Shaping a nanobody against a Novosphingobium plasmid stabilization protein

The target, a plasmid stabilization protein from an unclassified Novosphingobium, or possibly one domain of it: MHEVRISRQAQADLEEIQLRSLTEFGAPTTRAFMAGFDDIFARLKMYPLVGRVRPEYGRNVRSCLRAPYLVLYRFEADIVSIQRILHSSRRTEPLGKGEP

The starting binder, a nanobody: QVQLVESGGGSVQAGGSLRLSCAASGVTSIGGVIGWFRQAPGKQREFVAAISSRRGRAYYADSVKGRFTITRDNAKNTMYLQMDSLKPEDTAVYYCNAFFLTSGGLLEYYWGQGTQVTVSS

Structure prediction before any mutation:
């Protein structure tokens, strides 16, 4: 199994997704929805190359879909690094401007 | 082990105020969302308020906006819910809830034991 690391930006993305879902749909729906991200992370521990290659986001960047969100990750040196978790509608915005 | 301990529940007359506290222990320094849910007799547990650990951003259910305020004290690892202008329909068991990301990339959820809030007309 490979190590999965979640970046500070991706952690903030997950917090925003959870908060938004809690206010709109309540706890049971939000818990079920957020479990889908756990499933993706568990899958990437076993199969880090399963995601679609995304050269437009950078070298070694891949994606997994948890609709309506896109999980962007990089696999390098046997480590899966979760970079961002973005709503699919934001894919049209420039990404280089989101540096911390 | 992560533990959440609620305090501050009790009985109050309508229009009164209460302040709930949720103290978290066993937490190192992972990002997360901590908040309050409530369950009235015969009803499903419902969202009340939550605050993010990283940015301190707060969200509220429509039924409590303008009356309840959630804050956190990071030095004490404690979250507060100030409840003002209380109504009889606010009567419920209030549960602290926390969501933490582990070092292994797993999302873990923790609940407190609940504290009773009773608002008399």
């Amino acid at each position: 199994m490979h190590e999965v690391r979640i970046s500070r930006q991706a952690q903030a993305d997950l917090e925003e997704i959870q908060l938004r879902s809690l206010t709109e749909f309540g706890a049971p729906t939000t818990r079920a929805f957020m479990a889908g991200f756990d499933d993706i992370f568990a899958r990437l521990k076993m199969y880090p190359l399963v995601g679609r290659v995304r050269p437009e986001y950078g070298r070694n960047v891949r994606s997994c879909l948890r609709a309506p969100y896109l999980v962007l990750y990089r696999f390098e040196a046997d480590i899966v690094s979760i970079q961002r978790i973005l709503h699919s509608s934001r894919r049209t915005e420039p990404l280089g401007k989101g540096e911390p | 082990q992560v533990q959440l301990v609620e305090s501050g529940g009790g009985s109050v007359q309508a229009g009164g105020s209460l302040r709930l506290s949720c103290a978290a222990s066993g937490v190192t320094s992972i990002g997360g969302v901590i908040g309050w849910f409530r369950q009235a007799p015969g009803k499903q547990r419902e969202f009340v308020a939550a605050i993010s650990s990283r940015r301190g951003r707060a969200y509220y259910a429509d039924s409590v906006k303008g009356r309840f305020t959630i804050t956190r004290d990071n030095a004490k690892n404690t979250m507060y819910l100030q409840m003002d202008s209380l109504k009889p329909e606010d009567t419920a068991v209030y549960y602290c809830n926390a969501f933490f990301l582990t070092s292994g990339g797993l999302l873990e959820y923790y609940w407190g034991q609940g504290t009773q809030v009773t608002v008399s007309s």

The site is mostly helical. One stretch of the target presents acidic Asp13, Glu15 and Glu16 alongside Leu19 and Leu22, another presents Arg31, Met34, Asp38 and Phe41, and a strand adds nonpolar Val4 and Ile6. The binder's CDR2 faces the glutamates, its framework Phe37 and Phe47 meet the target's Leu22, and its CDR3 reaches Ile6 and Met34. Numbering runs sequentially along each chain, not by an antibody scheme.

Every structure and outcome here is computed, not measured, and each effect comes from comparing predicted interfaces.

1. Problem: Would S52D, in CDR2, hurt how this binder sticks to the target? Solution: Yes, it is predicted to hurt. The binder's Ser52 rests against the target's Glu15. The aspartate mutant cannot be placed reliably, so its contacts are unknown, but a carboxylate beside an acidic patch plausibly meets repulsion. We keep the starting design.

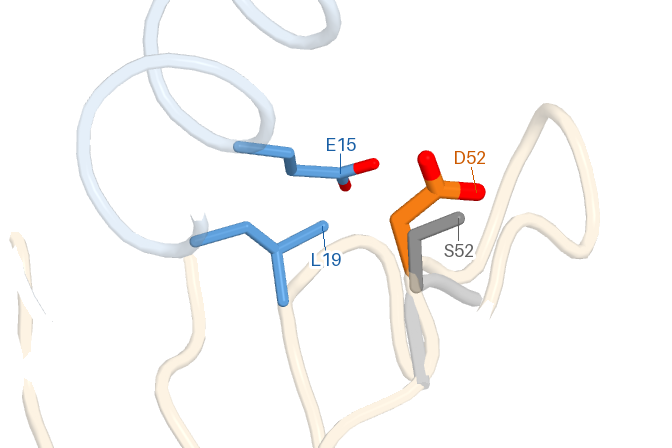
S52D near the target's Glu15 and Leu19, with the old side chain gray, the new one orange and target residues blue. Throughout, dashed lines are the polar contacts of just the one model drawn; some don't hold up in repeat predictions, and the text doesn't count them.

2. Problem: Would R57S in CDR2, together with G105L in CDR3, be a step backward? Solution: No, it is predicted to be a large step forward. Ser57 replaces the arginine's salt bridge to the target's Glu16 with a hydrogen bond. Gly105 only grazes the target, whereas Leu105 lies against its Val4 and Ile6, plausibly burying nonpolar surface. The binder's Ser52 and Arg55 also engage Glu16, although Tyr59 lets go of it. We cannot divide the credit between the substitutions, and both enter the best design so far.

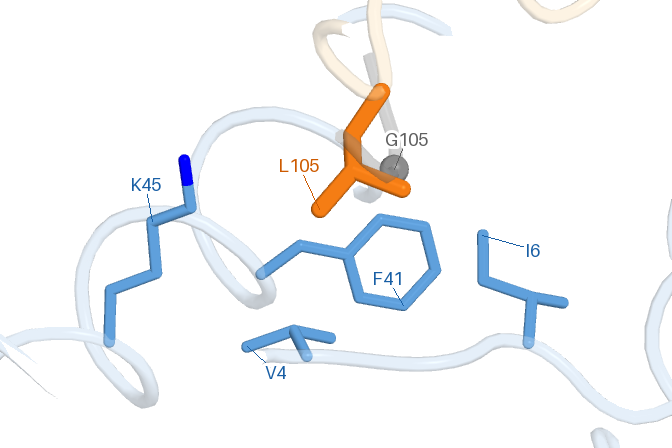
G105L with the target's Val4, Ile6, Phe41 and Lys45.

3. Problem: Is the CDR2 pair S52R and S53R deleterious to binding? Solution: Yes, it is predicted to be severely so. Arg52 trades a hydrogen bond to the target's Glu16 for salt bridges to Glu15 and Glu16, which sounds attractive. But Ser53's hydrogen bonds to Glu15 vanish, Arg53 finds no lasting partner, and the binder's Arg54 leaves the target's Gln11 and Ala12. Complementary charge apparently cannot make up for a disturbed loop.

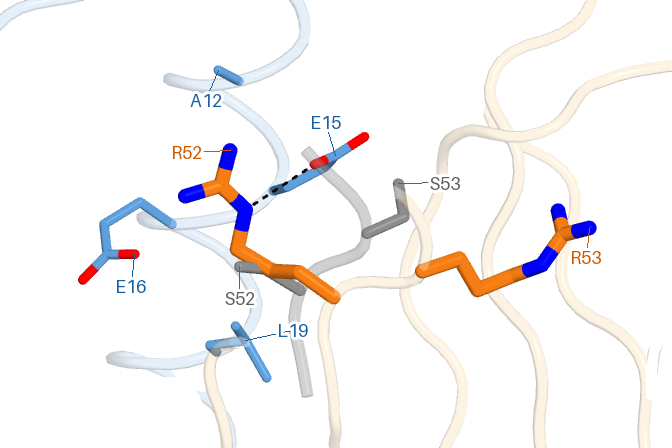
S52R and S53R with the target's Ala12, Glu15, Glu16 and Leu19.

4. Problem: Would the CDR1 mutant G31R be preferred over the best design so far? Solution: No, the existing design is predicted to bind better. Glycine and arginine alike only brush the target's Glu15, while the binder's Arg54 loses a salt bridge to that residue. The added charge finds no partner, though with some packing gained elsewhere, the cause of the decline is uncertain.

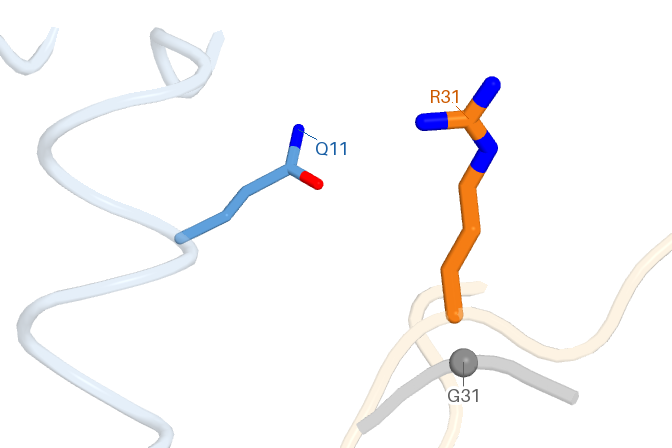
G31R beside the target's Gln11.

5. Problem: Does the S57A mutant bind more tightly than the best design so far? Solution: No, predicted binding is much weaker. Alanine lacks the hydroxyl with which Ser57 bonds to the target's Glu16, and it merely skims Leu19. The binder's Ser52 and Arg55 lose contacts with Glu16 too. We can infer that this small polar side chain helps organize CDR2 around the glutamate.

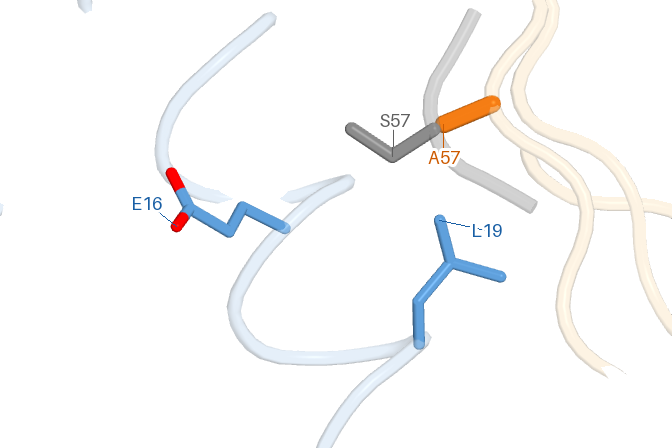
S57A with the target's Glu16 and Leu19.

6. Problem: Does L105D enhance binding to the target? Solution: No, it reduces predicted binding. Leucine's contacts with the target's Val4 and Ile6 disappear, leaving aspartate with only a faint touch on the target's Asp38. A carboxylate is costly to bury, so it probably suits neither the nonpolar patch nor the acidic neighbor.

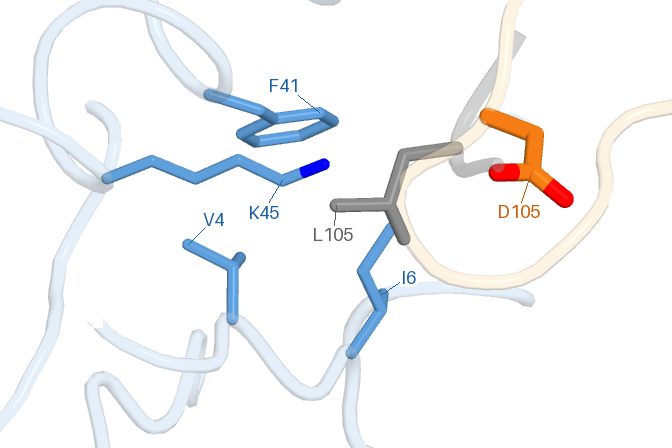
L105D among the target's Val4, Ile6, Phe41 and Lys45.

7. Problem: Would R55K with S57R hurt the binder's hold on the target? Solution: Yes, the pair is predicted to hurt. Arg55 lies along the target's Ala12 and Glu16 and forms a salt bridge with Asp13, despite the like charge of the target's Arg84 nearby. Lys55 hardly makes contact. Arg57 recovers its original salt bridge to Glu16, but the binder's Ser52 loses its hydrogen bond there. Either substitution could contribute.

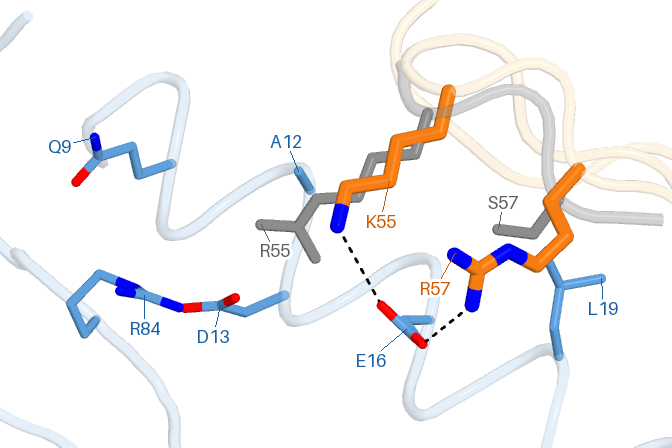
R55K and S57R with the target's Ala12, Asp13, Glu16 and Arg84.

8. Problem: Would L105R be a step backward for this binder? Solution: Yes, predicted binding worsens sharply. Arginine gives up the target's Val4 and Ile6 and settles nowhere else. The binder's Leu106 reaches the target's Phe41, evidently without compensating. Both signs of charge have now fared poorly at 105, which suggests that nonpolar character is what counts.

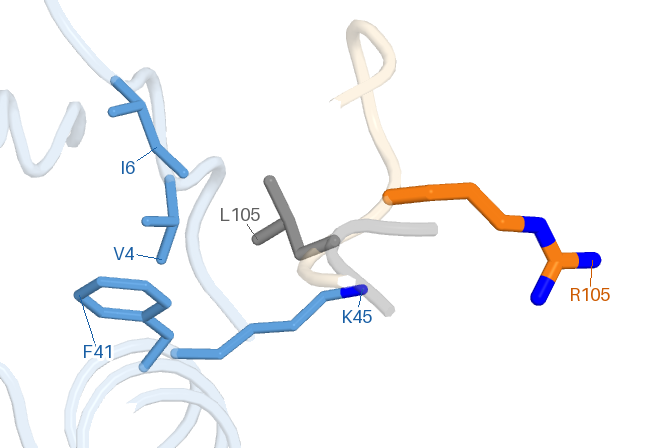
L105R with the target's Val4, Ile6, Phe41 and Lys45.

9. Problem: Is L101V, in CDR3, deleterious to binding? Solution: Yes, the prediction is unfavorable. Leu101 lightly touches the target's Ile6, Gln11 and Leu14, and the shorter valine no longer reaches Gln11. More telling, the binder's Leu105 loses its contact with Ile6. A residue with little direct contact may matter by positioning another.

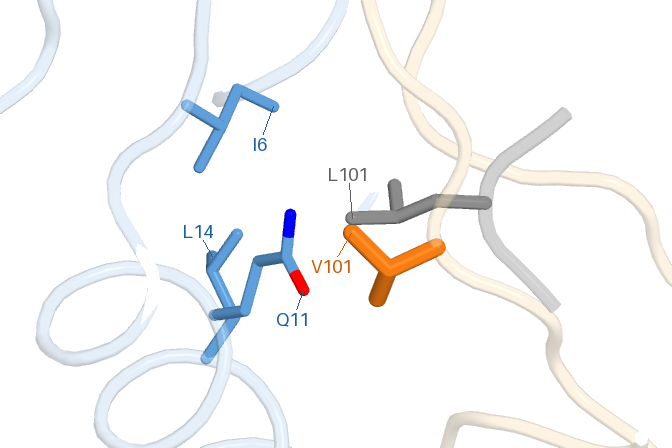
L101V near the target's Ile6, Gln11 and Leu14.

10. Problem: Would the L105F mutant be preferred over the best design so far? Solution: No, neither is predicted to bind better. Phenylalanine keeps leucine's contacts with the target's Val4 and Ile6 and adds Phe41. The patch seems to accept either hydrophobe without rewarding the extra bulk, so leucine stays.

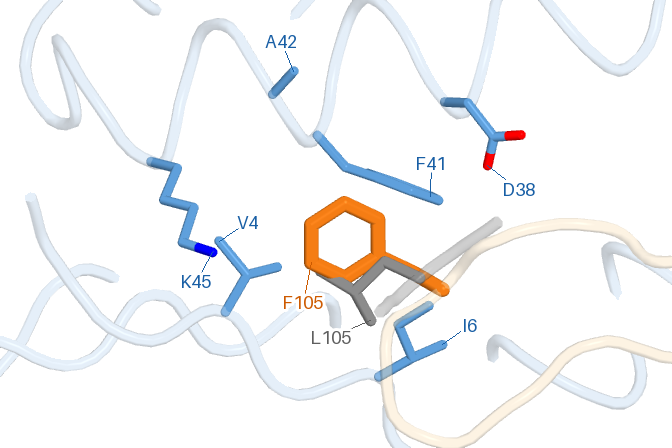
L105F with the target's Val4, Ile6, Asp38 and Phe41.

11. Problem: Does the S53P mutant bind more tightly than the best design so far? Solution: No, binding is expected to be far weaker. Ser53 hydrogen bonds to the target's Glu15 through both backbone and side chain. The mutant yields no trustworthy arrangement to inspect, but proline has neither an amide hydrogen nor a hydroxyl to donate, and its ring may also distort the loop.

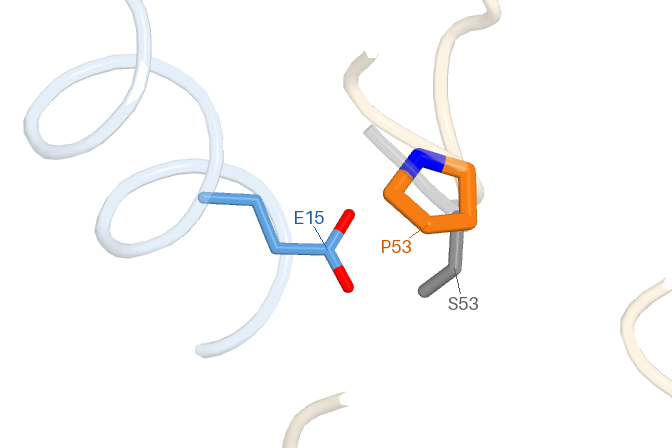
S53P beside the target's Glu15.

12. Problem: Does S52M in CDR2, combined with L107S in CDR3, enhance binding? Solution: No, the pair reduces predicted binding. Met52 spreads over the target's Glu15, Glu16 and Leu19 but loses serine's hydrogen bond to Glu16. Ser107 keeps leucine's contact with the target's Met34 and backbone bond to Asp38, adding Arg31, Ala35 and a side-chain bond to Asp38. Elsewhere, the binder's Arg55 loses its salt bridge to Asp13. The lost CDR2 bonds may outweigh the gains, but neither substitution is tested alone.

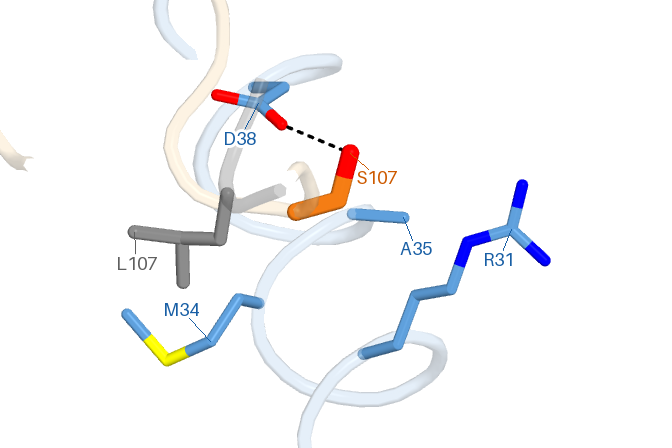
L107S with the target's Arg31, Met34, Ala35 and Asp38, the old binder overlaid on the new pose.

13. Problem: Would S53R by itself hurt how the binder sticks? Solution: Yes, it is predicted to hurt. Arg53 retains the backbone hydrogen bond to the target's Glu15 but loses the one made by the hydroxyl, and the binder's Ser52 releases Glu16. Serine's short donor seems to fit where a long cation does not. The loss is milder than in mutant 3, suggesting that S52R adds harm there.

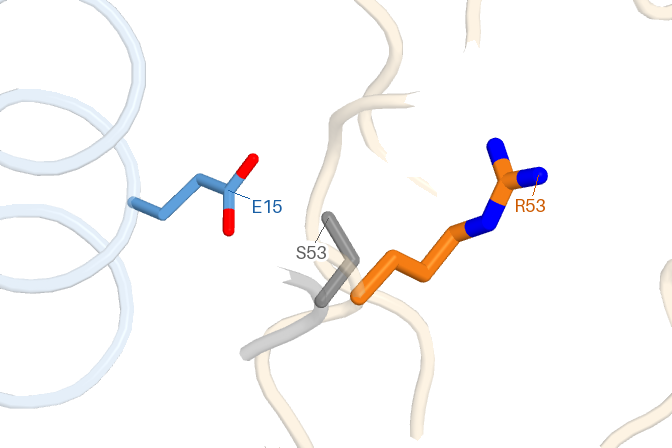
S53R next to the target's Glu15.

14. Problem: Would R55K alone be a step backward? Solution: Yes, predicted binding worsens. Lysine keeps the charge, yet loses the salt bridge to the target's Asp13 and the contact with Ala12, only grazing Glu16. The binder's Ser52 again loses its bond to Glu16. Arginine's reach and flat guanidinium group probably matter. This substitution could account for the decline in mutant 7 without help from S57R.

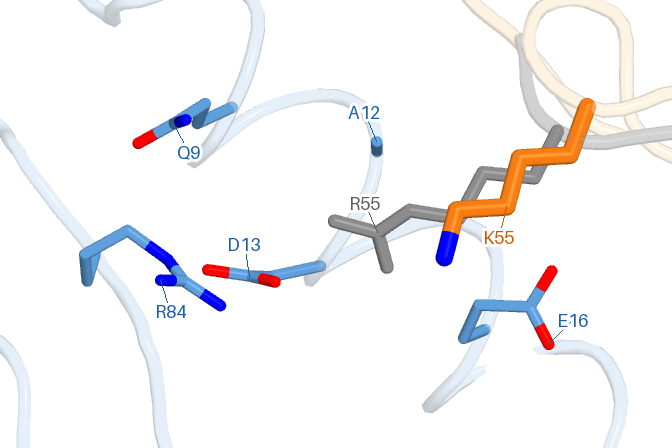
R55K with the target's Ala12, Asp13, Glu16 and Arg84.

15. Problem: Is the CDR2 pair I51L and S57N deleterious to binding? Solution: Yes, it is predicted to be deleterious. Either residue at 51 just skims the target's Leu19, and Asn57 still hydrogen bonds to Glu16. Their neighbors rearrange, however: the binder's Ser52 switches from Glu16 to Glu15, Ser53 loses its side-chain bond to Glu15, and Tyr59 picks up Glu16. Preserving the bond at 57 seems insufficient if the surrounding network shifts, whichever substitution shifts it.

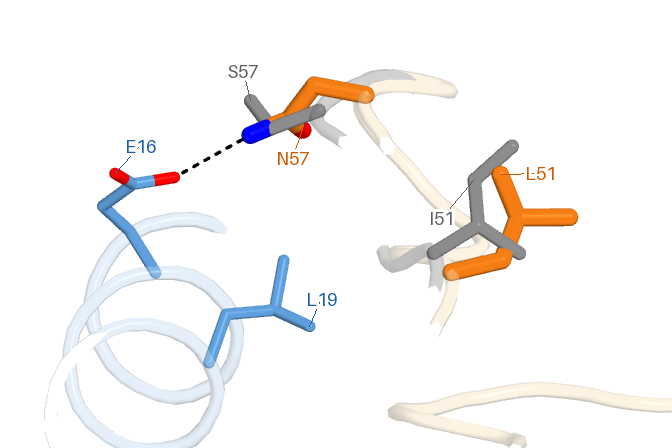
I51L and S57N with the target's Glu16 and Leu19.

16. Problem: Would a mutant carrying F99D and Y109D, both in CDR3, be preferred over the best design so far? Solution: No, the existing design is predicted to bind better. Asp99 exchanges phenylalanine's packing against the target's Gln18 and Leu22 for a hydrogen bond to Gln18. Asp109 stays against the target's Arg31, as tyrosine does, and adds a salt bridge. The polar gains may not repay the lost aromatic surface, though we cannot separate the two effects.

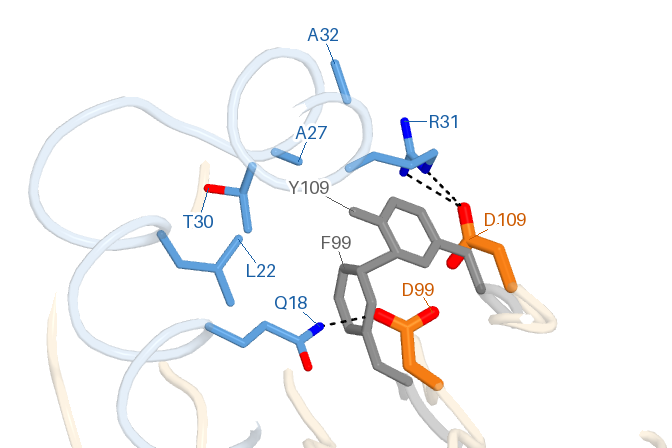
F99D and Y109D with the target's Gln18, Leu22, Ala27 and Arg31.

17. Problem: Does the CDR3 mutant G104S bind more tightly than the best design so far? Solution: Yes, it is predicted to bind more tightly. Gly104 has no persistent contact at this stage, and serine only brushes the target's Lys45. The binder's Leu101 and Leu107 settle against the target's Ile6 and Asp38, but they do so in weaker mutants too, so the contacts leave the gain unexplained. Serine may simply make the loop less floppy. G104S joins the best design so far.

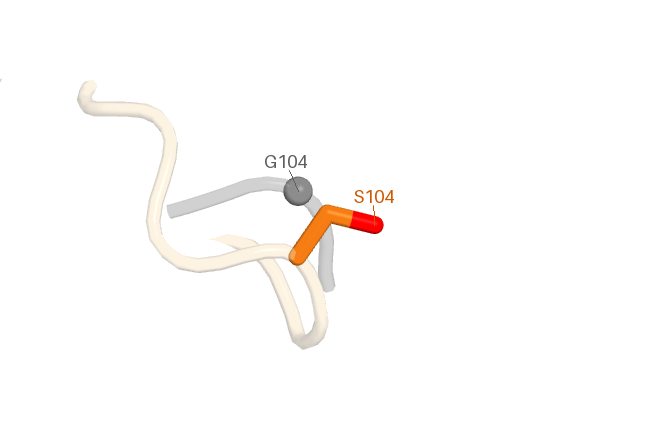
G104S, with no target residue close enough to be drawn.

18. Problem: Does R54I, in CDR2, enhance binding? Solution: Yes, it enhances predicted binding. Arg54 hydrogen bonds to the target's Gln11 but sits near the like charge of Arg8. Isoleucine gives up that bond, keeps the contacts with Gln11, Ala12 and Glu15 and the backbone bond to Glu15, and now nestles against Arg8. Replacing repulsion with packing is the likely benefit. R54I is carried forward.

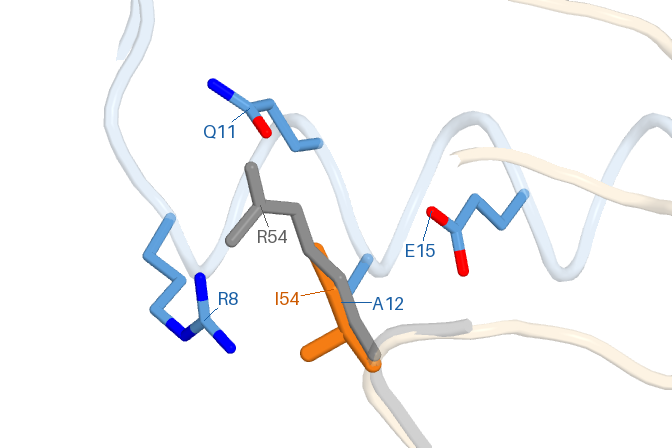
R54I with the target's Arg8, Gln11, Ala12 and Glu15.

19. Problem: Would L106R, in CDR3, hurt how this binder sticks to the target? Solution: No, it likely has no real effect on predicted binding. Leucine and arginine each make only glancing contact with the target's Asp38, and no salt bridge forms. The position appears peripheral, and leucine stays.

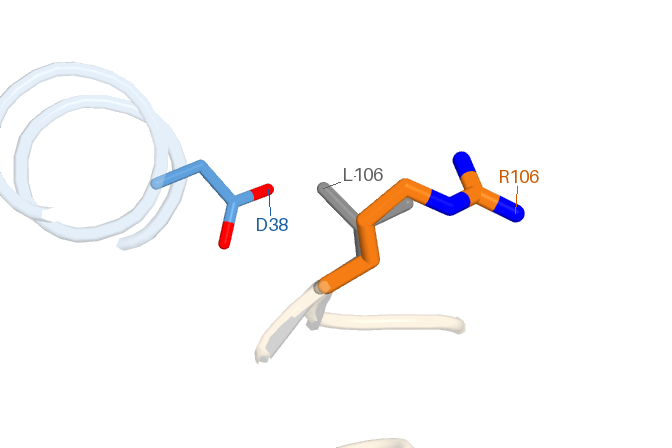
L106R near the target's Asp38.

The best design overall is mutant 18, which carries R54I, R57S, G104S and G105L. Its interface is modelled with confidence, and it is predicted to bind far better than the starting design.

Its sequence: QVQLVESGGGSVQAGGSLRLSCAASGVTSIGGVIGWFRQAPGKQREFVAAISSIRGSAYYADSVKGRFTITRDNAKNTMYLQMDSLKPEDTAVYYCNAFFLTSSLLLEYYWGQGTQVTVSS

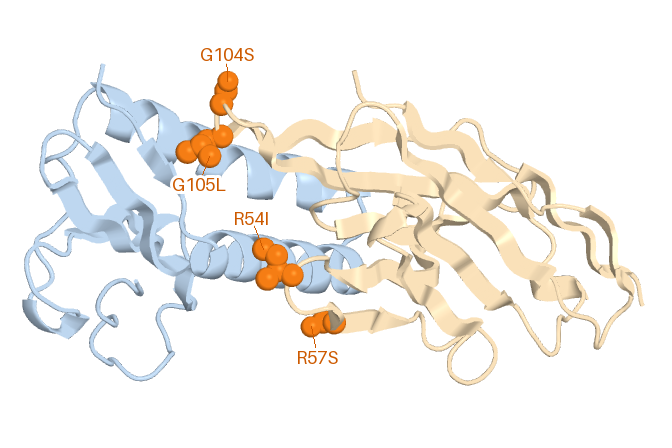
The final complex, with the target pale blue, the binder pale orange and the side chains that differ from the start as orange spheres.

What does this target want from a binder? Around its Glu15 and Glu16, the predictions favor small hydrogen-bond donors, namely serines at binder positions 52, 53 and 57. They favor arginine over lysine at 55, reaching the target's Asp13, and isoleucine over arginine at 54, beside the target's Arg8.

In CDR3, they favor leucine or phenylalanine at 105 to cover the target's Val4 and Ile6, supported by leucine at 101 and serine at 104. The aromatic pair at 99 and 109 fares better than a pair of aspartates. The binder's Val33, Phe37, Phe47 and Tyr59, never varied, cover the target's Leu19, Leu22 and Thr23 in the model.

The predictions disfavor charge at 105, aspartate at 52, proline at 53, alanine at 57, and arginines added merely because the site is acidic. On this surface, they reward well-placed hydroxyls and snug nonpolar contact more reliably than extra salt bridges.